# An antibody Fv against the response regulator YesN

The binder covers a surface of helices, loops and strand on YesN, a two-component response regulator from Bacillales. Hydrophobic side chains and exposed backbone lie there among charged residues. Every structure and binding outcome described here is predicted by a model, not measured.

Target: MIKLLIVDDEQIERDAMKAILQRSFPQLIIELAKNGKIAIEKSQVFKPDVMLMDIKMPGMSGLEAIERISEDSSNIKFIMVTAYDSYDYARSAIKLGVRDYLLKPSKLSEIKEIVGKVLNEIEIERSKMNQFTN

Starting binder: VH: QVQLVQSGAEVKKPGASVKVSCKASGYTFIKYPIHWVRQAPGQGLEWMGWIYPKNGNTNYTQMFQGRVTMTRDTSISTAYMEVSRLRSDDTAVYYCARFALESDKGDDSDVWGKGTTVTVSS VL: QSALTQPPSASGSPGQSVTISCTGTSSDSRSGRFISWYQQHPGKAPKLMIYEVSKRHSGVPDRFSGSKSGNTASLTVSGLQAEDEADYYCSSIQFSMAWVFGGGTKLTVL

The predicted pose of the binder on its target:
Amino acid sequence: MIKLLIVDDEQIERDAMKAILQRSFPQLIIELAKNGKIAIEKSQVFKPDVMLMDIKMPGMSGLEAIERISEDSSNIKFIMVTAYDSYDYARSAIKLGVRDYLLKPSKLSEIKEIVGKVLNEIEIERSKMNQFTN
Amino acid sequence: QVQLVQSGAEVKKPGASVKVSCKASGYTFIKYPIHWVRQAPGQGLEWMGWIYPKNGNTNYTQMFQGRVTMTRDTSISTAYMEVSRLRSDDTAVYYCARFALESDKGDDSDVWGKGTTVTVSS
Amino acid sequence: QSALTQPPSASGSPGQSVTISCTGTSSDSRSGRFISWYQQHPGKAPKLMIYEVSKRHSGVPDRFSGSKSGNTASLTVSGLQAEDEADYYCSSIQFSMAWVFGGGTKLTVL
């Protein structure tokens, strides 16, 4: 089972994304966080394999949250959710080893493709790890 | 001074694997992704992927997904790139590089290894 | 898709100017500021010349300049010199945080 955390300050956005991902990938375990502080807490308790991180949030930005989480956890794959005009955010994301982007407004097909690719990479990595532990 | 020092040339048979090392010095290894770029004889540059040494996260070109593994050992500031199930068209020079995107560092910049020649004999 | 298209060759006489184009084939406008240009002489690793569309890397002569219009980036080499004969690659960051290089342009100084 792959664990995914959705981080977005807007409830409508969090709930919509959860519904899309749950339908598209029924075997995901999905939790929600409404801000960067809760995302940091859940990174340690829920221990997600994947985070969808909205960049612009009140208080702690998604970039700041990723940076802090990366210091404490070495295996979380980050997918940023960002607006069209995001050159400076993309530069910062590259420096933080962010895996991919979802652009707002996101099409259903783009969400499925980008998240599906990251989930497939996790499955491949887990397959290799199981081979070495057997 | 900032350097990336790569392991020496390799000759392999089809079906084998190769693992190239890239040792960093002169900067904080875990701060920047390490990219791997290959170049077949007479061909252009081909991006293979990156590894972020701080957390070990990787991003591979789809063509190499399932055949490439990028790893690192932060205790010796070294990145590794392994290609399995080698084919003759994997014959190339393999570069490791740190790409300059730092606006806060000005032109503090690209660092490339000298390349590792991998020859896959048929 | 996501390829960067360069002409395979370009040429000019000493003292002239040459412009090498790099055209994105996708609708990915978000990578528009992450255009770089590399020079590669035979047997050597690529050398960064231009980053962020138009910023010269330290030590690069001001006769090398970069620009962008729409989905096409351009490297202009003015006052051509013999040592400018090399392969030139553009690069960009694509949608999936993947890097891409153009196919390369062999610049010949006549």
């Amino acid at each position: 089972m792959i664990k995914l955390l959705i981080v977005d300050d807007e409830q409508i956005e969090r709930d919509a994304m959860k519904a899309i991902l749950q339908r598209s990938f029924p075997q995901l375990i999905i939790e929600l966080a409404k801000n960067g502080k809760i995302a940091i807490e859940k990174s340690q308790v829920f221990k997600p394999d994947v985070m969808l991180m909205d960049i612009k949030m009140p208080g702690m930005s998604g970039l700041e949250a990723i940076e802090r989480i990366s210091e404490d956890s070495s295996n979380i794959k980050f997918i940023m959710v960002t607006a069209y005009d995001s050159y400076d955010y993309a530069r910062s994301a590259i420096k933080l080893g962010v895996r991919d982007y979802l652009l707002k407004p996101s099409k259903l097909s783009e969400i499925k493709e980008i998240v599906g690719k990251v989930l497939n990479e996790i499955e491949i990595e887990r397959s290799k790890m199981n081979q070495f532990t057997n | 001074q900032v350097q990336l020092v790569q392991s020496g040339a390799e000759v392999k048979k089809p079906g084998a694997s190769v693992k190239v090392s890239c040792k960093a010095s002169g900067y904080t290894f875990i701060k920047y992704p390490i990219h791997w770029v290959r170049q077949a004889p007479g061909q252009g540059l081909e991006w293979m992927g990156w590894i972020y040494p701080k957390n070990g996260n990787t991003n591979y070109t789809q063509m190499f997904q399932g055949r490439v593994t990028m790893t690192r050992d932060t205790s010796i500031s070294t990145a590794y790139m392994e290609v399995s199930r080698l084919r003759s068209d994997d014959t190339a020079v393999y570069y490791c590089a740190r790409f300059a995107l730092e606006s806060d560092k000005g032109d503090d910049s690209d660092v490339w290894g000298k390349g590792t020649t991998v020859t896959v004999s048929s | 898709q996501s390829a960067l298209t360069q002409p395979p060759s370009a040429s000019g006489s000493p003292g002239q100017s040459v412009t090498i184009s790099c055209t994105g084939t996708s609708s990915d406008s978000r990578s528009g500021r992450f255009i770089s240009w590399y020079q590669q002489h035979p047997g050597k690793a690529p050398k960064l010349m231009i980053y962020e569309v138009s910023k010269r890397h330290s030590g690069v002569p001001d006769r090398f300049s970069g620009s962008k219009s729409g989905n096409t980036a351009s490297l202009t080499v003015s006052g051509l010199q013999a040592e400018d004969e090399a392969d030139y690659y553009c690069s960009s960051i694509q949608f999936s945080m993947a890097w891409v290089f153009g196919g390369g342009t062999k610049l010949t100084v006549l």

Numbering is sequential along each chain, and binder residues are marked VH or VL. At the start, CDR-H2 lies along target residues L96 to R99, both CDR3 loops meet target I94, and CDR-L1 rests against the helix carrying target Y87. Each variant is compared with the parent sequence, the best design up to that point.

## CDR-H2 and the surrounding loops

Q: If VH G56R + N59Q is made, would you expect a stronger or weaker binder?

A: Much weaker, by prediction, so the parent sequence stays. VH N59 hydrogen-bonds to target R99 and lies against it, while VH G56 has no consistent partner. The variant cannot be placed reliably, so neither substitution can be singled out.

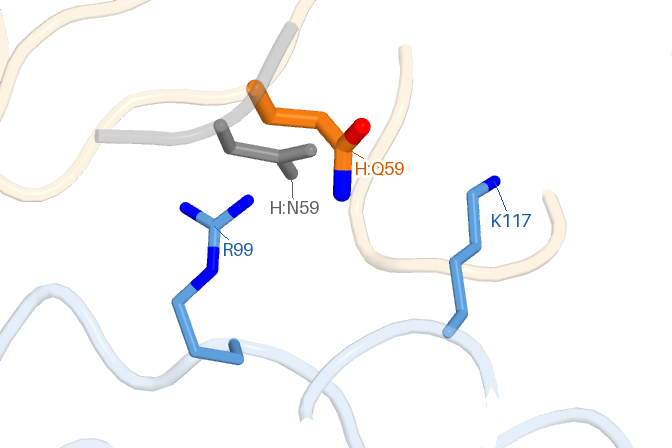
VH N59Q is shown near target R99 and K117, with the old side chain gray, the new one orange and target residues blue. Here and below, any dashes link polar atoms that lie close in one sampled model; the text goes by what most predictions agree on, which may be fewer bonds.

Q: Does VH L101S + VL S31D + F34I + F95L weaken or strengthen predicted binding?

A: It weakens it greatly, and the variant is dropped. In the parent sequence, VH L101 touches target I94, VL F34 covers target Y87, A90 and R91, and VL F95 meets target I114. VL S31 makes no lasting contact. Shrinking three hydrophobic side chains plausibly costs buried surface, though the variant's position is uncertain.

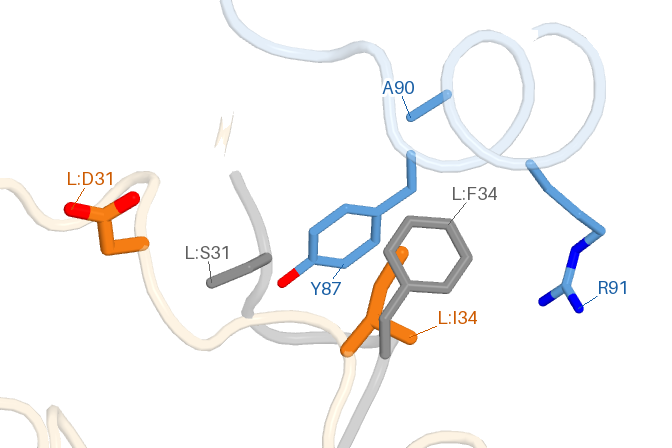
VL F34I and S31D are overlaid on the parent pose near target Y87, A90 and R91.

Q: Consider VH Y52W + VL R30E + S96K. Does it raise, lower or preserve modelled binding?

A: It lowers it sharply, and none of the three is kept. Beforehand, VH Y52 lies on target L96 and G97, VL R30 on target L103, and VL S96 grazes target R99, D100 and K117. The larger ring or the altered charges could be responsible, but there is no dependable structure to decide.

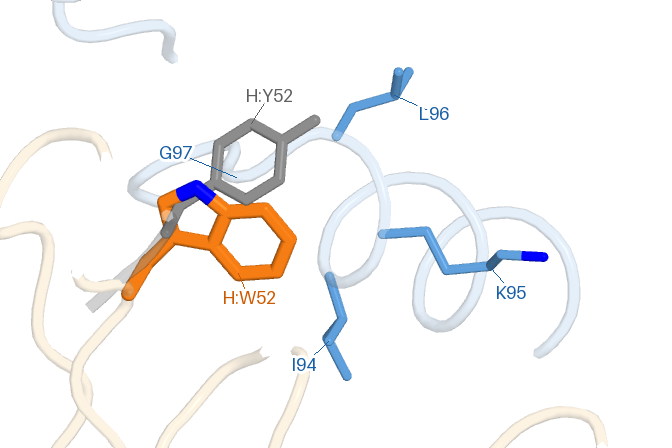
VH Y52W is shown beside target I94, K95, L96 and G97.

## The target helix from Y87 to L96

Q: How would VH D104Y change the interaction?

A: It is predicted to weaken it severely, and the aspartate stays. VH D104 has no steady target contact here, and the variant has no trustworthy pose, so the contacts do not explain the loss.

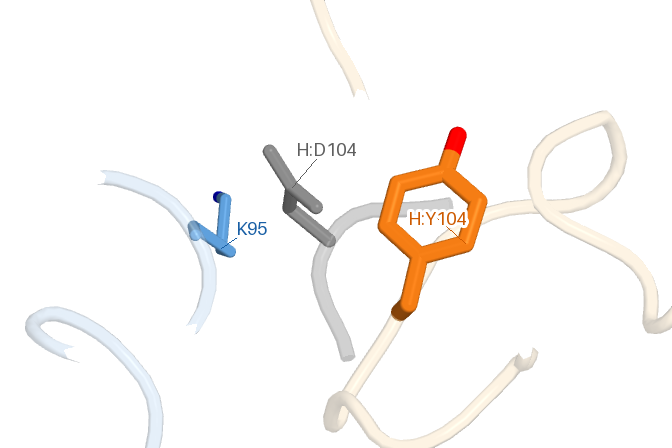
VH D104Y is overlaid on the parent pose near target K95.

Q: Is it true that VL I93Y leaves binding unaffected?

A: No, computed binding drops, and the parent sequence stands. VL I93 sits against target I94, one aliphatic side chain on another. The variant's placement is unresolved, but a bulky ring with a polar tip may fit poorly there.

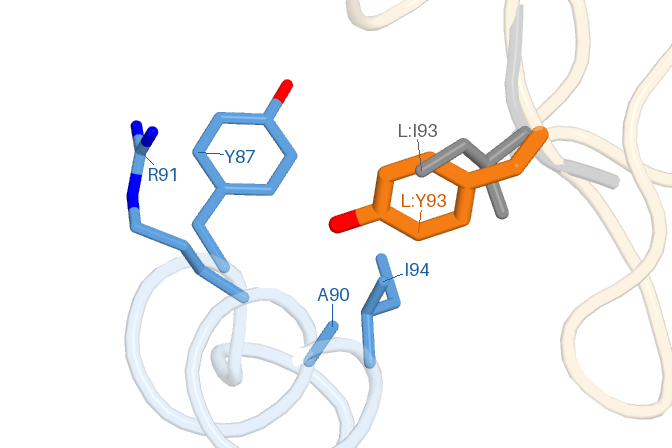
VL I93Y is overlaid on the parent pose beside target Y87, A90, R91 and I94.

Q: Tighter or looser binding after VL R33F?

A: Tighter, in the prediction, and this becomes the parent sequence. The arginine leans on target Y87. The phenylalanine covers both target Y87 and A90, and its backbone hydrogen-bonds to that tyrosine. An uncharged ring probably suits this aromatic and methyl surface better. Elsewhere, the VH V68 backbone bonds to target K128 and VL F95 reaches target Y101, while VL M97 leaves target D100.

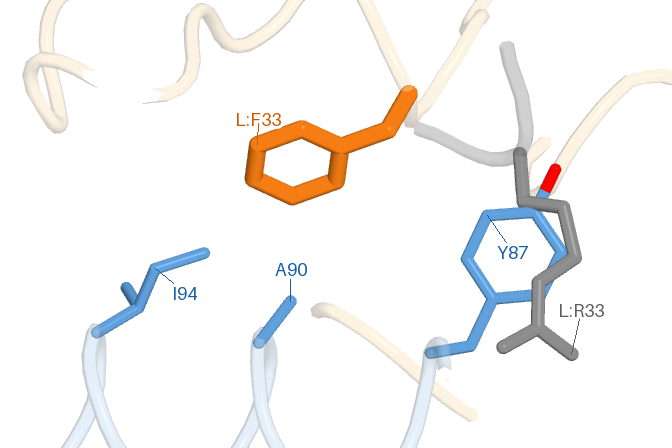
VL R33F is shown near target Y87, A90 and I94, with the old binder overlaid on the new pose.

Q: With VH P33Q + E102Q, would you expect a stronger or weaker binder?

A: Stronger, as modelled, and both substitutions carry forward. VH position 33 trades proline's contact with target K95 for a hydrogen bond to the target I94 backbone. VH position 102 gives up salt bridges to target R91 and K95 but still rests on that arginine. VH Y52 gains a bond to the target K95 backbone, and VH N55 loses one to target S70. The backbone bonds may outweigh the lost charge pairs, though neither substitution is tested alone.

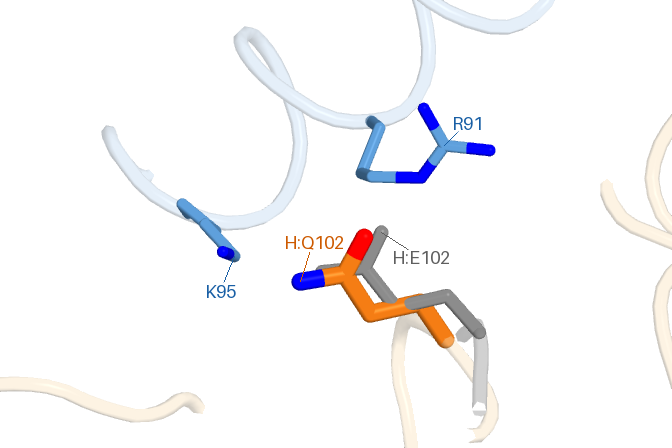
VH E102Q is shown with target R91 and K95.

## The CDR-H2 and CDR-L1 flanks

Q: Does VH N55K + N59L + D108E + VL S96N weaken or strengthen binding?

A: Predicted binding weakens greatly, so the variant is set aside. In the parent sequence, VH N55 brushes target S74 and N75, VH D108 target K95, and VL S96 target R99 and D100. VH N59 hydrogen-bonds to target R99, which a leucine side chain cannot do. That is one possible cause, but no reliable pose confirms it.

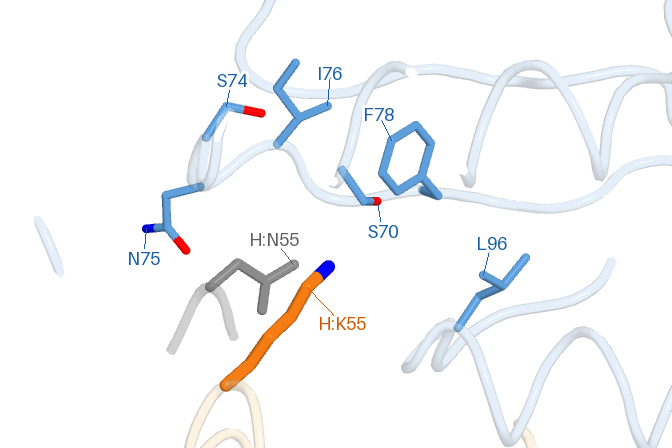
VH N55K is shown among target S70, S74, N75, I76, F78 and L96.

Q: Consider the reversal VL F33R. Does it raise, lower or preserve computed binding?

A: It lowers it, and phenylalanine stays. Arginine keeps contact with target Y87 and forms a salt bridge with target D85, but no longer covers target A90. VL F34 also loses target I94, and VL F95 loses its backbone bond with target Y101. Nonpolar packing seems worth more here than a charge pair.

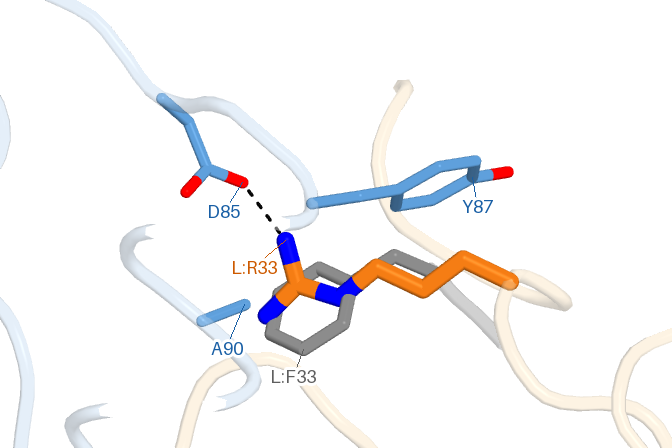
VL F33R is shown beside target D85, Y87 and A90.

Q: How would VH Y52L + G106E + VL I93L change the interaction?

A: It is predicted to strengthen it greatly, and all three enter the parent sequence. VH L52 still covers target L96 and G97, without tyrosine's bond to the target K95 backbone. VL L93 stays on target I94, and VH position 106 has no stable partner either way. VH Q33 now nestles against target I94, and VH Q65 against target E121. The leucines may fit more snugly, but these modest changes do not fully explain so large a gain.

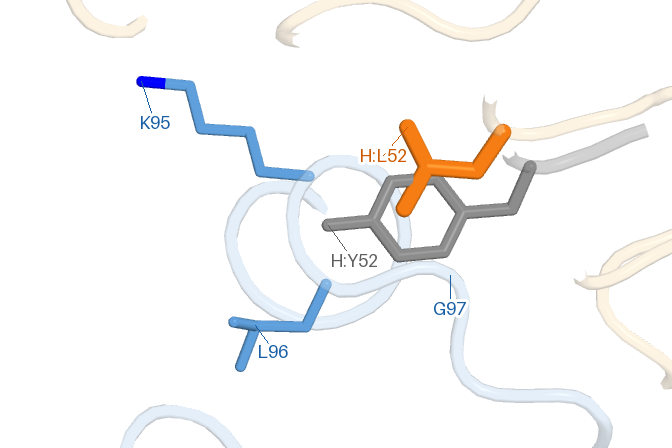
VH Y52L is shown with target K95, L96 and G97.

## Around target R99 and the adjoining strand

Q: Is it true that VH N59S + D104E + VL F34N + F95Q leaves binding unaffected?

A: No, modelled binding falls steeply, and the variant is discarded. VH S59 loses the hydrogen bond to target R99, and VH E104 loses the salt bridge that the aspartate now makes with target K95. VL N34 keeps target Y87 but uncovers A90, R91 and I94, while VL Q95 still holds target Y101 and L103. The binder shifts, breaking the VH N57 bond to the target I76 backbone. New contacts, such as VH N55 on target S74, apparently do not compensate.

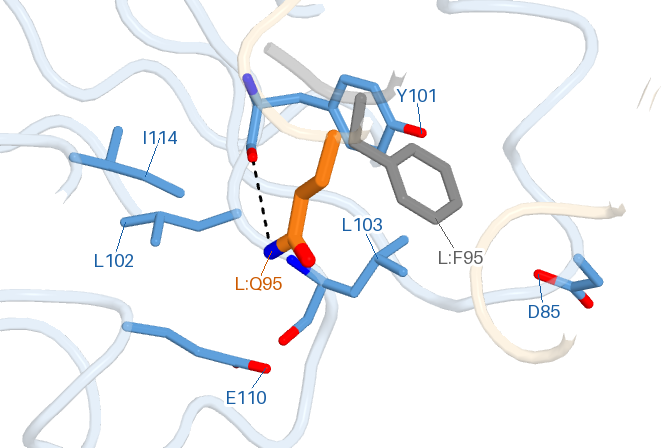
VL F95Q is shown near target D85, Y101, L103 and I114.

Q: Tighter or looser binding after VH N59H + D107E?

A: Looser, by prediction, so the parent sequence is unchanged. VH H59 preserves both the hydrogen bond and the packing with target R99, whereas VH E107 loses aspartate's salt bridge to target K95. That loss is the more visible suspect, although the two substitutions are not separated.

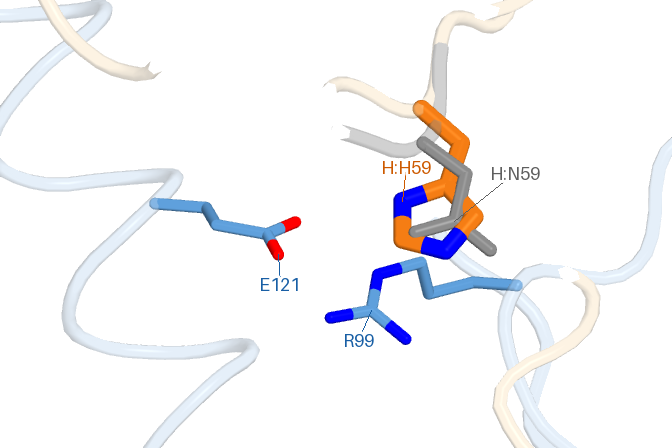
VH N59H is shown with target R99 and E121.

Q: If VH W50I + L101Y + S103W + VL F95Y is made, is the expected binder stronger or weaker?

A: Much weaker in the model, and nothing is kept. VH I50 loses tryptophan's contact with target G97 and V98. VH Y101 stays on target I94, and VH W103 exchanges serine's bond to target K95 for packing along that helix. VL Y95 moves from the target Y101 strand to target E110 and I114. Meanwhile VH L52 leaves target L96, and VH N57 and N59 lose their bonds to target I76 and R99. Extra bulk in CDR-H3 seems not to offset a loosened CDR-H2.

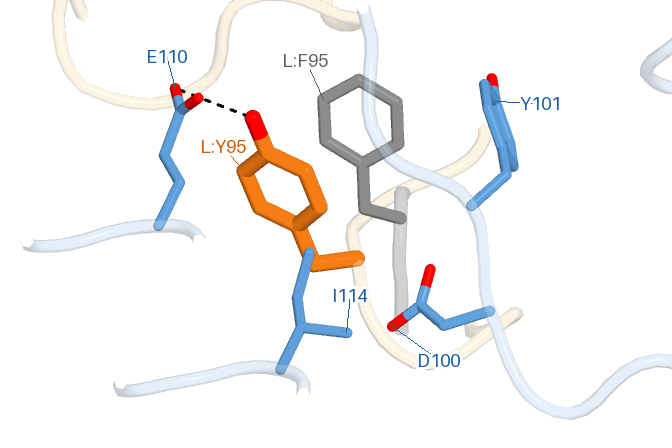
VL F95Y is shown near target D100, Y101, E110 and I114, with the old binder overlaid on the new pose.

Q: Does VH D104N + VL R30G + F95K + S96H weaken or strengthen binding?

A: It strengthens predicted binding, and all four are kept. VL H96 retains its backbone bond to target R99 and adds a hydrogen bond and packing with target D100. VH K54 settles against target S70 and E71, and VH Q102 against target R91. In exchange, VH N104 and VL G30 give up salt bridges to target K95 and E110, respectively, VL K95 leaves the target strand, and VL F33 loses its backbone bond to target Y87. Histidine may suit the acidic target D100, but the gain belongs to the whole set.

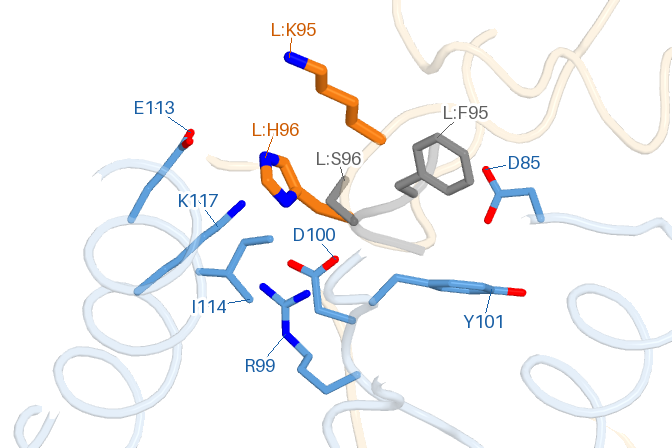
VL S96H and F95K are shown near target D85, R99, D100 and Y101.

## What this surface asks of a binder

That variant is the best overall, with far better predicted binding than the start and a confidently modelled interface.

Final binder: VH: QVQLVQSGAEVKKPGASVKVSCKASGYTFIKYQIHWVRQAPGQGLEWMGWILPKNGNTNYTQMFQGRVTMTRDTSISTAYMEVSRLRSDDTAVYYCARFALQSNKEDDSDVWGKGTTVTVSS VL: QSALTQPPSASGSPGQSVTISCTGTSSDSGSGFFISWYQQHPGKAPKLMIYEVSKRHSGVPDRFSGSKSGNTASLTVSGLQAEDEADYYCSSLQKHMAWVFGGGTKLTVL

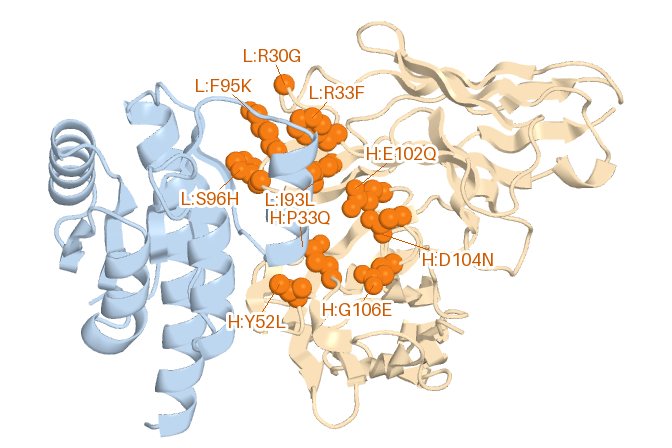
The whole final complex is shown with the target pale blue, the binder pale orange and side chains that differ from the start as orange spheres.

The predictions favor hydrophobic cover around target I94, supplied by VH L101 and VL F34, L93, M97 and W99. Beside target Y87 they prefer phenylalanine to arginine at VL 33, a choice tested alone in both directions. Over target L96 and G97, the best design places leucine at VH 52, with tryptophan at VH 50 alongside.

Around this core, they favor polar side chains that form hydrogen bonds: VH Q33, N55 and N57 to target backbone, VH N59 to target R99, VH Q102 to target R91, and VL H96 to target D100. VH D107 keeps a salt bridge to target K95, although several other salt bridges disappear in improved variants.

The predictions argue against tyrosine at VL 93 or VH 104. They also discourage replacing VH N59, lengthening VH D107, or shrinking VH W50 or VL F34, though that evidence comes only from combined substitutions.